# Varying an antibody Fv against a helical patch of thioredoxin

This site on a Weeksellaceae thioredoxin poses a mixed chemical problem. Its helices expose leucine, isoleucine and methionine among charged and amide side chains, so a binder has to cover nonpolar surface while leaving nearby polar groups with partners or access to water. All structures here are computed, and each effect comes from comparing modelled interfaces rather than from measurement.

Target sequence: MDLLEKIQSDKFYLIDFYAAWCAPCKMQVEILDDLQTKLPNHVEIIKIDVDLDKLNTIQFDAMYQVQGVPTLMLFHQGKLLWKHYGVKFGDDLLTIINQHVNN

Starting Fv: VH: EVQLLESGGGLVQPGGSLRLSCAASGFTFSKYTMYWVRQAPGKGLEWVSSINPVDGDTYYADSVKGRFTISRDNSKNTLYLQMNSLRAEDTAVYYCARRDYSPSSLEADYWGQGTLVTVSS VL: DIQMTQSPSSLSASVGDRVTITCRASQSVSFYLNWYQQKPGKAPKLLIYAADILDSGVPSRFSGSGSGTDFTLTISSLQPEDFATYYCQQFKYYPHTFGQGTKLEIK

Predicted structure:
Amino acid sequence: MDLLEKIQSDKFYLIDFYAAWCAPCKMQVEILDDLQTKLPNHVEIIKIDVDLDKLNTIQFDAMYQVQGVPTLMLFHQGKLLWKHYGVKFGDDLLTIINQHVNN
Amino acid sequence: EVQLLESGGGLVQPGGSLRLSCAASGFTFSKYTMYWVRQAPGKGLEWVSSINPVDGDTYYADSVKGRFTISRDNSKNTLYLQMNSLRAEDTAVYYCARRDYSPSSLEADYWGQGTLVTVSS
Amino acid sequence: DIQMTQSPSSLSASVGDRVTITCRASQSVSFYLNWYQQKPGKAPKLLIYAADILDSGVPSRFSGSGSGTDFTLTISSLQPEDFATYYCQQFKYYPHTFGQGTKLEIK
């Protein structure tokens, strides 16, 4: 999957860059799984294993700075709307997403 | 087809200035990190400078900090290297390069043919 | 700054030989490591990127391996056109340093 091409669409994409060895990343994945049931259909969550998907990781690191794991990025129509390094908890994350989606 | 063409090299005296250009075509120039790499005659490769496409941040080798300035003009698809206070050790072939590590890219890296800068009295 | 040390600095080999060139980083660069081939009078050509991915059009006799600090470029059966100088480069941290090069010569 070419992630840069995918995020050009009219959907909102919340991307989680994670690694299997990263303990905080496991918490973030659980938060995202719960969050997915609360999001509108035009918001898609994408999870990128930085060790298995090296090319998308390198490209996004070069363009937007994947500062470490976990890193979350929210995109719409190819534009970076919001980025966070570290765990972001569900209530805050839902608020941030809804602000961008509903505007 | 991706093409990078360097120009502006030549003979210059120590302490002088020179501006290199790199004309790009065949790709969306504004989306990619651009690099300058140099090679002194008979020597290895040395990374000189990079410019980030998103935030415009610039990075320099210690050997050129304060003397060289990388810039880009996205409307002209052109990368620049302004070289001031030139020294004999700056004598090298200067290459312009682009990186694209996207999964859909057939070629992750492109280099120009280089332009020679000679710093001599 | 991250130092990149290549071994050997030069190497003589015959067509058909298996050749291994190593590159060691002074600190971890994860998989952010490229291998380049350069022939006299020509621009460098990318062979391997992200430690182990062949660039388009590069023959399958070339392979890369490693992560962290220790990296290897292997040519499984040397061909006449493979006599060149090889460079590694890390691109995890600025400055994006090159190794000093390995010159591969015909025996």
């Amino acid at each position: 999957m070419d992630l840069l091409e995918k995020i050009q669409s009219d959907k909102f994409y919340l991307i989680d860059f994670y690694a299997a060895w990263c303990a905080p990343c496991k918490m973030q994945v659980e938060i995202l799984d719960d969050l997915q049931t609360k999001l509108p259909n035009h918001v898609e969550i994408i999870k990128i294993d930085v060790d298995l998907d090296k090319l998308n990781t390198i490209q996004f690191d070069a363009m937007y700075q994947v500062q470490g794991v976990p890193t979350l990025m929210l995109f719409h129509q190819g534009k970076l709307l919001w980025k966070h390094y570290g765990v972001k908890f569900g209530d805050d994350l839902l608020t941030i997403i809804n602000q961008h989606v509903n505007n | 087809e991706v093409q990078l063409l360097e120009s502006g090299g030549g003979l210059v005296q120590p302490g002088g200035s020179l501006r290199l250009s790199c004309a790009a075509s065949g790709f969306t120039f504004s989306k990619y990190t651009m690099y300058w790499v140099r090679q002194a005659p008979g020597k290895g490769l040395e990374w000189v400078s990079s410019i980030n496409p998103v935030d415009g941040d610039t990075y320099y080798a210690d050997s050129v900090k304060g003397r060289f300035t990388i810039s880009r003009d996205n409307s002209k698809n052109t990368l620049y290297l302004q070289m001031n206070s030139l020294r004999a050790e700056d004598t090298a072939v200067y290459y312009c390069a682009r990186r694209d590590y996207s999964p859909s890219s057939l070629e992750a890296d492109y280099w120009g043919q280089g332009t020679l800068v000679t710093v001599s009295s | 700054d991250i130092q990149m040390t290549q071994s050997p600095s030069s190497l003589s080999a015959s067509v058909g030989d298996r050749v291994t060139i190593t590159c060691r980083a002074s600190q971890s660069v994860s998989f952010y490591l490229n291998w380049y081939q350069q022939k006299p009078g020509k621009a460098p050509k990318l062979l391997i990127y992200a430690a182990d991915i062949l660039d388009s059009g590069v023959p399958s006799r070339f392979s890369g391996s490693g992560s962290g600090t220790d990296f290897t470029l292997t040519i499984s059966s040397l061909q006449p056109e493979d006599f060149a100088t090889y460079y590694c480069q890390q691109f995890k941290y600025y400055p994006h340093t090159f190794g000093q090069g390995t010159k591969l010569e015909i025996k």

Numbering is sequential along each chain and follows no antibody scheme. Each trial is compared with the baseline, the best design so far.

## 1. Heavy-chain p.Asn52Leu + p.Pro103Gly + light-chain p.Phe31Ser

Predicted affinity decreases sharply. The model finds no reliable pose, so only the old contacts offer clues. In the baseline, heavy-chain Asn52 hydrogen-bonds to the backbone of target Ala62, heavy-chain Pro103 rests against target Met1, Asp2, Leu55 and Asn56, and light-chain Phe31 covers target Lys54 and Ile58. Leucine's side chain cannot hydrogen-bond, glycine loosens a loop and serine offers little nonpolar surface, so any of them could contribute.

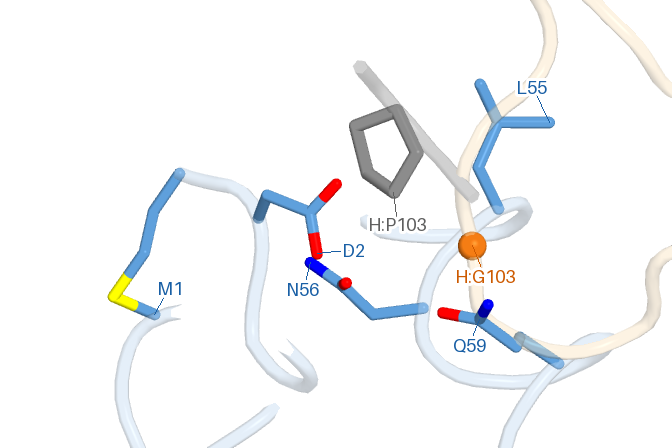
Heavy-chain p.Pro103Gly is overlaid on the earlier pose, with the old side chain gray, the new residue orange, and target Met1, Asp2, Leu55, Asn56 and Gln59 blue. In every panel, a dashed line is a polar contact in that particular model; the text goes by what most predictions agree on, which may be fewer bonds.

## 2. Heavy-chain p.Tyr101Gln + light-chain p.Tyr32Leu

This pair is expected to reduce affinity greatly. Both tyrosines lie against target Ile58, and light-chain Tyr32 also touches and hydrogen-bonds to target Asp61. The variant cannot be placed with confidence, plausibly because it strips aromatic cover from the isoleucine and a partner from the aspartate.

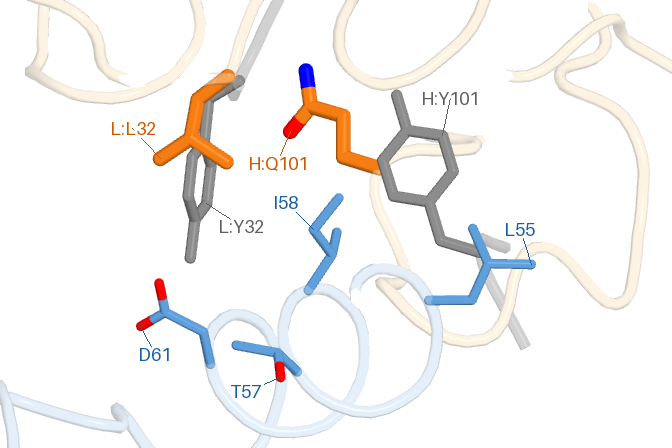
Heavy-chain p.Tyr101Gln + light-chain p.Tyr32Leu are overlaid on the earlier pose beside target Leu55, Thr57, Ile58 and Asp61.

## 3. Light-chain p.Tyr32Val

The change is predicted to be damaging. Valine is short and has no hydroxyl, so it probably cannot span target Ile58 and Asp61 as the CDR-L1 tyrosine does. Its actual contacts are unknown because the modelled pose is uncertain. The starting design remains the baseline.

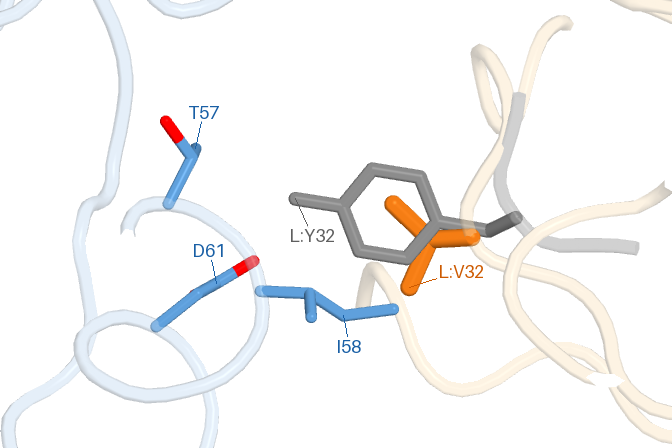
Light-chain p.Tyr32Val appears with target Thr57, Ile58 and Asp61.

## 4. Light-chain p.Phe31Tyr

Predicted affinity increases greatly, and this variant becomes the baseline. The ring still covers target Lys54 and Ile58, while the added hydroxyl hydrogen-bonds to the backbone of target Val50. Gaining a polar anchor without giving up that packing is the likely benefit. Elsewhere, heavy-chain Tyr101 gains contact with target Ala62, while target Asp2 loses its packing with heavy-chain Pro103 and its hydrogen bonds with heavy-chain Ser104.

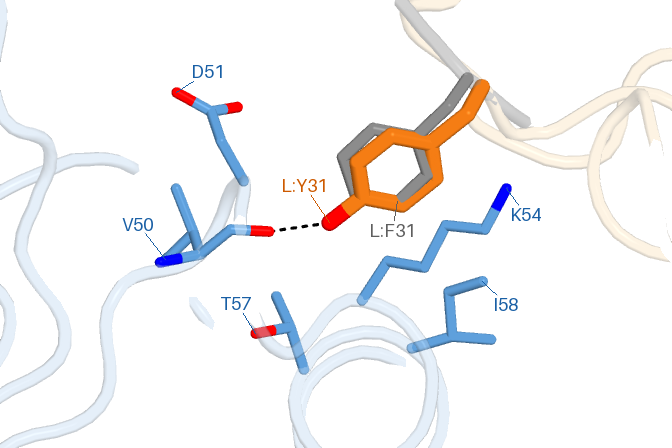
Light-chain p.Phe31Tyr is shown with target Val50, Asp51, Lys54, Thr57 and Ile58.

## 5. Light-chain p.Tyr49Asn + p.Phe91Ile

By the model, this variant is less likely to bind. Asparagine at framework position 49 still meets target Leu55, but isoleucine in CDR-L3 only grazes target Ile58, which phenylalanine covers. The backbone of light-chain Ala50 also loses its hydrogen bond to target Lys54. Heavy-chain gains at target Asp2 and Gln59 apparently do not compensate, and neither change can be singled out.

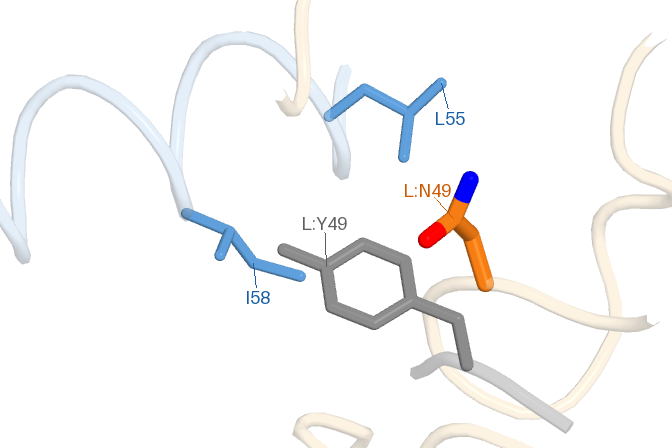
Light-chain p.Tyr49Asn is drawn beside target Leu55 and Ile58.

## 6. Heavy-chain p.Thr33Leu + p.Asp57Asn + p.Arg99Phe

Together these changes are expected to enhance affinity, and all are carried forward. None of the old residues touches the target consistently. Heavy-chain Phe99 now lies against target Ile58 and Ala62, heavy-chain Leu33 brushes that alanine, and heavy-chain Asn57 makes no lasting contact.

Heavy-chain Asn52 adds a hydrogen bond to the backbone of target Met63, and heavy-chain Tyr101 trades packing against target Gln59 and Ala62 for a backbone hydrogen bond to that glutamine. Replacing a charge with a ring beside nonpolar surface is a plausible explanation, although the trial does not isolate it.

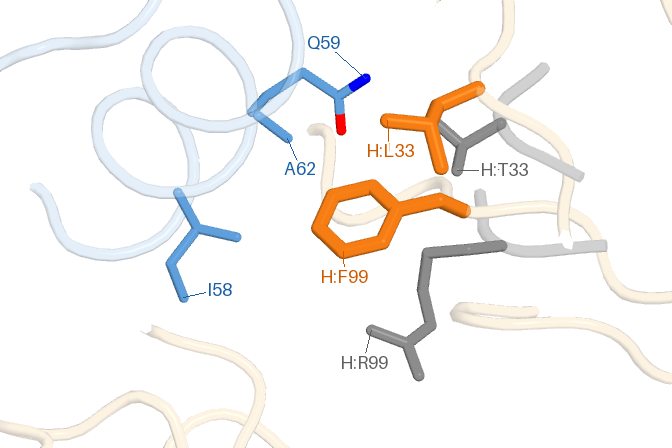
Heavy-chain p.Arg99Phe + p.Thr33Leu appear with target Ile58, Gln59 and Ala62.

## 7. Heavy-chain p.Leu106Lys

Predicted affinity is essentially unchanged, so the baseline stays. Neither leucine nor lysine makes steady contact with the target from this CDR-H3 position, which may be why adding a charge matters so little.

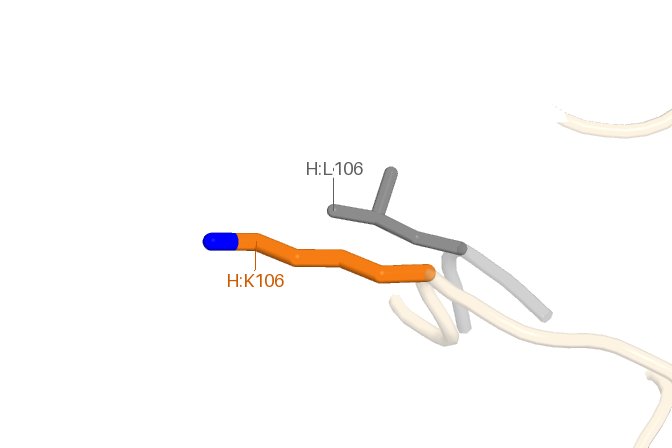
Heavy-chain p.Leu106Lys is shown with no target residue near enough to draw.

## 8. Heavy-chain p.Leu106Lys + light-chain p.Leu33Phe

The combination is predicted to be advantageous, and both changes enter the baseline. Neither position engages the target steadily before or after, so contacts do not explain the gain. Since the lysine alone is neutral, the result points to light-chain Phe33, by itself or together with the lysine. It might influence how neighbouring light-chain Tyr31 and Tyr32 are held, but that is conjecture.

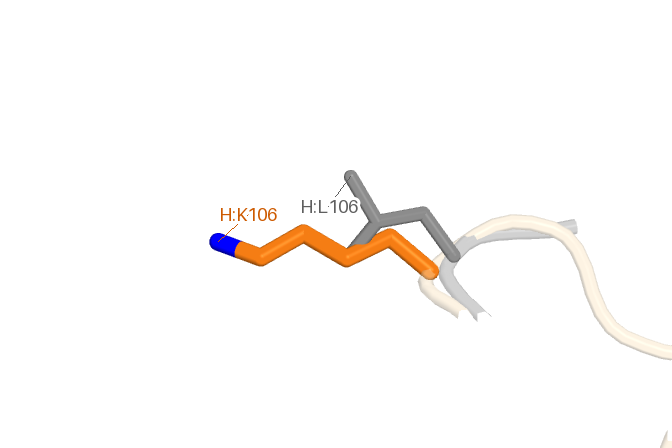
Heavy-chain p.Leu106Lys appears without target residues, none being close enough to include.

## 9. Heavy-chain p.Phe99Met + p.Tyr101Phe + p.Pro103Glu

The model makes this variant far less likely to bind. Methionine only skims target Ile58 and Ala62, whereas phenylalanine at position 101 keeps the tyrosine's contacts. Glutamate retains target Leu55 and hydrogen-bonds to the backbone of target Met1, but gives up proline's packing against target Asp2 and Asn56 and brings a negative charge near target Asp53.

Heavy-chain Ser104 loses hydrogen bonds to target Asp2 and Glu5, and light-chain Lys92 loses its salt bridge to target Asp61. Thinner packing and charge repulsion may both contribute.

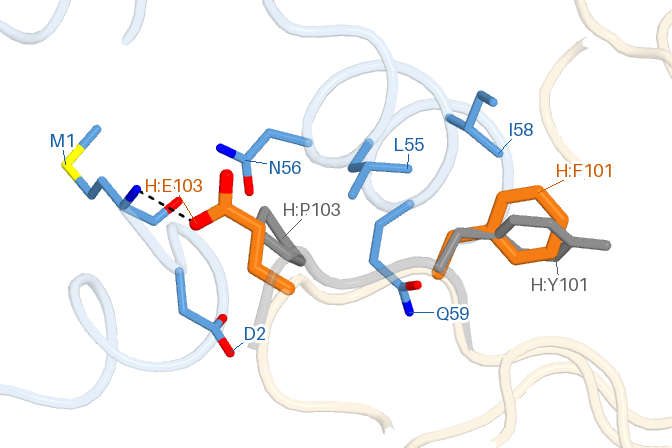
Heavy-chain p.Pro103Glu + p.Tyr101Phe are drawn with target Met1, Asp2, Leu55, Asn56, Ile58 and Gln59.

## 10. Heavy-chain p.Pro103Ser + light-chain p.Tyr31Leu

A large decrease in predicted affinity follows. Serine hydrogen-bonds to the backbone of target Met1 and Asp2 but does not reproduce proline's packing. Leucine keeps target Lys54 while losing target Ile58 and the bond to target Val50. Among other shifts, heavy-chain Phe99 exchanges target Ile58 for Gln59, and heavy-chain Pro53 leaves target Met63. The new polar contacts seem a poor trade for the lost nonpolar cover.

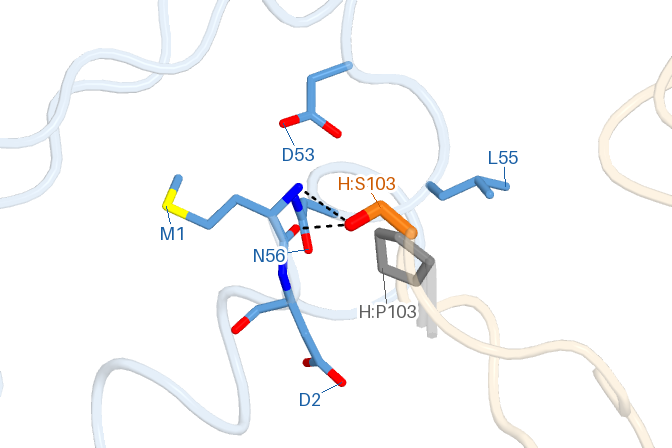
Heavy-chain p.Pro103Ser is shown beside target Met1, Asp2, Asp53, Leu55 and Asn56.

## 11. Heavy-chain p.Phe99Tyr + p.Pro103His

These changes are expected to reduce affinity. Tyrosine preserves the ring's contacts with target Ile58 and Ala62. Histidine keeps target Asp2 but loses Leu55 and Asn56, and adjacent heavy-chain Ser104 lets go of that aspartate. The lost contacts cast suspicion on the histidine, though a cost from the tyrosine hydroxyl cannot be excluded.

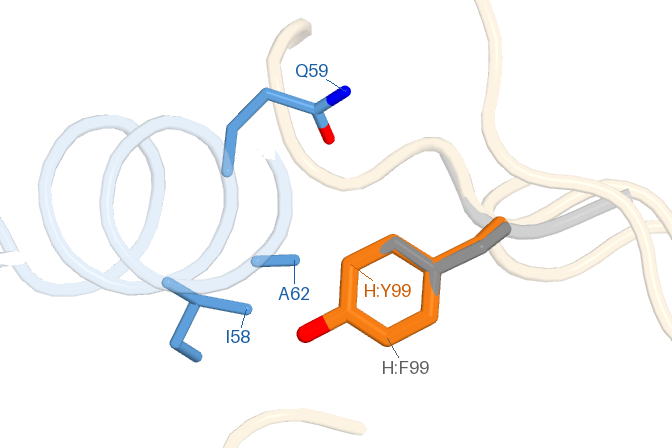
Heavy-chain p.Phe99Tyr appears with target Ile58, Gln59 and Ala62.

## 12. Light-chain p.Tyr31Asp + p.Ala50Phe

The pair is predicted to be severely damaging, and no dependable pose emerges. Aspartate removes the ring that covers target Lys54 and Ile58, along with the hydroxyl that reaches target Val50. Light-chain Ala50 sits close enough to bond to target Lys54 through its backbone, so phenylalanine may crowd that approach.

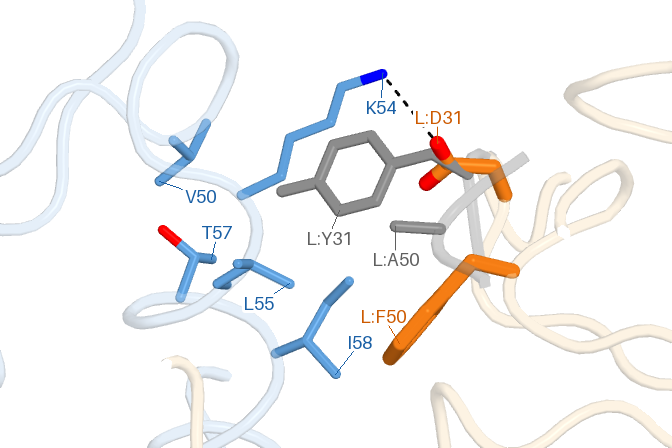
Light-chain p.Tyr31Asp + p.Ala50Phe are shown with target Val50, Lys54, Leu55, Thr57 and Ile58.

## 13. Heavy-chain p.Ser104Lys

This change is predicted to be tolerated, with no clear gain, and is not carried forward. Lysine keeps the backbone hydrogen bond and packing with target Asp2. It replaces serine's side-chain hydrogen bonds to target Asp2 and Glu5 with packing and a salt bridge to the glutamate. The exchange appears roughly even, perhaps because water competes for the charged groups.

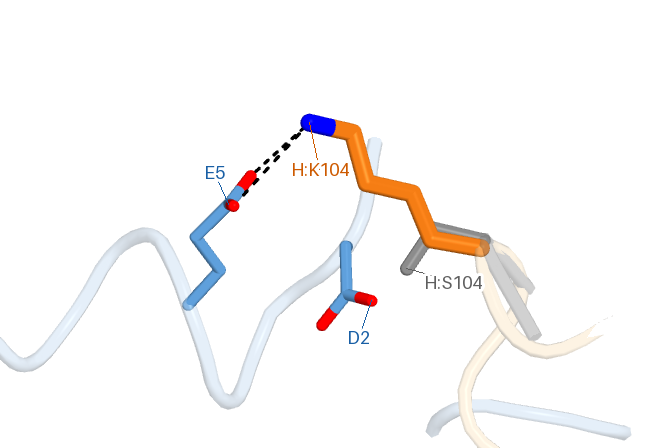
Heavy-chain p.Ser104Lys is drawn beside target Asp2 and Glu5.

## 14. Light-chain p.Phe91Leu

Predicted affinity decreases. Leucine scarcely reaches target Ile58, like isoleucine in trial 5, and here the change stands alone. A new backbone hydrogen bond from heavy-chain Ser102 to target Gln59 and contact between light-chain Ala50 and target Lys54 do not recover the loss. The position seems to need the ring's reach and broad face as well as its hydrophobicity.

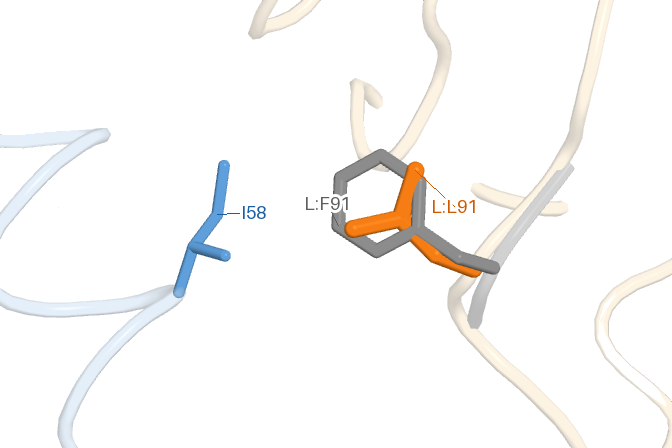
Light-chain p.Phe91Leu appears next to target Ile58.

## 15. Heavy-chain p.Pro103Leu + light-chain p.Ala50Tyr + p.Ile53Trp

Binding becomes far less likely, by the model. In the baseline, heavy-chain Pro103 and light-chain Ile53 both touch target Leu55, while light-chain Ala50 bonds to adjacent target Lys54. Every replacement is larger, so crowding is plausible, but the variant has no trustworthy pose in which to check this.

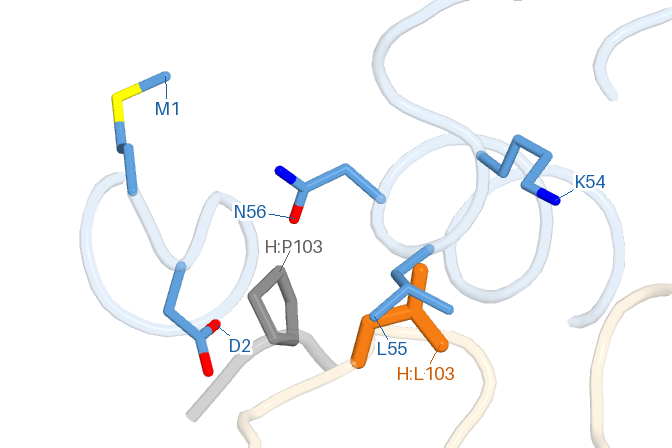
Heavy-chain p.Pro103Leu is overlaid on the earlier pose with target Met1, Asp2, Lys54, Leu55 and Asn56.

## The resulting design and what the target favors

The best design is the baseline from trial 8, with predicted affinity far above the start and a confidently modelled interface. It carries heavy-chain p.Thr33Leu + p.Asp57Asn + p.Arg99Phe + p.Leu106Lys and light-chain p.Phe31Tyr + p.Leu33Phe.

Final Fv: VH: EVQLLESGGGLVQPGGSLRLSCAASGFTFSKYLMYWVRQAPGKGLEWVSSINPVDGNTYYADSVKGRFTISRDNSKNTLYLQMNSLRAEDTAVYYCARFDYSPSSKEADYWGQGTLVTVSS VL: DIQMTQSPSSLSASVGDRVTITCRASQSVSYYFNWYQQKPGKAPKLLIYAADILDSGVPSRFSGSGSGTDFTLTISSLQPEDFATYYCQQFKYYPHTFGQGTKLEIK

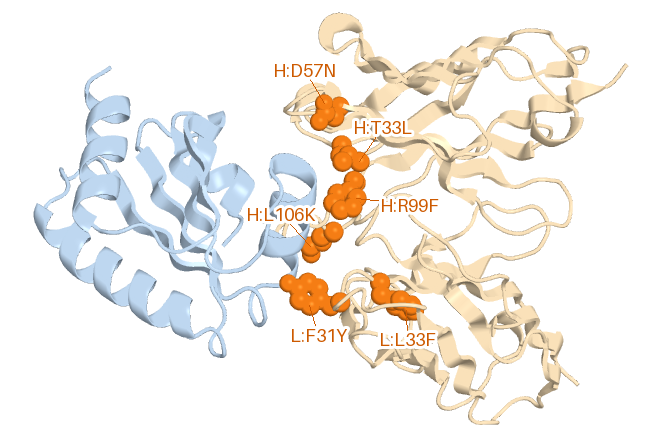
The whole final complex shows the target in pale blue and the binder in pale orange, with side chains that differ from the start as orange spheres.

The predictions favor aromatic rings around target Ile58, supplied by light-chain Tyr31, Tyr32 and Phe91 and heavy-chain Phe99 and Tyr101. Tyrosine suits light-chain positions 31 and 32, where its hydroxyl finds the backbone of target Val50 and the side chain of target Asp61, respectively.

Around this core, the best model keeps heavy-chain Pro103 against target Leu55 and Asn56, and heavy-chain Asn52 bonded to the target backbone. Heavy-chain position 104 accepts serine or lysine beside the target's acidic Asp2 and Glu5. Salt bridges join light-chain Asp52 to target Lys54 and light-chain Lys92 to target Asp61, though neither binder residue is varied.

The predictions argue against aliphatic replacements for the rings at light-chain positions 32 and 91. With less certainty, since the evidence comes from combined changes, they also disfavor removing the ring at light-chain position 31, replacing heavy-chain Pro103 or putting a bulky side chain at light-chain position 50.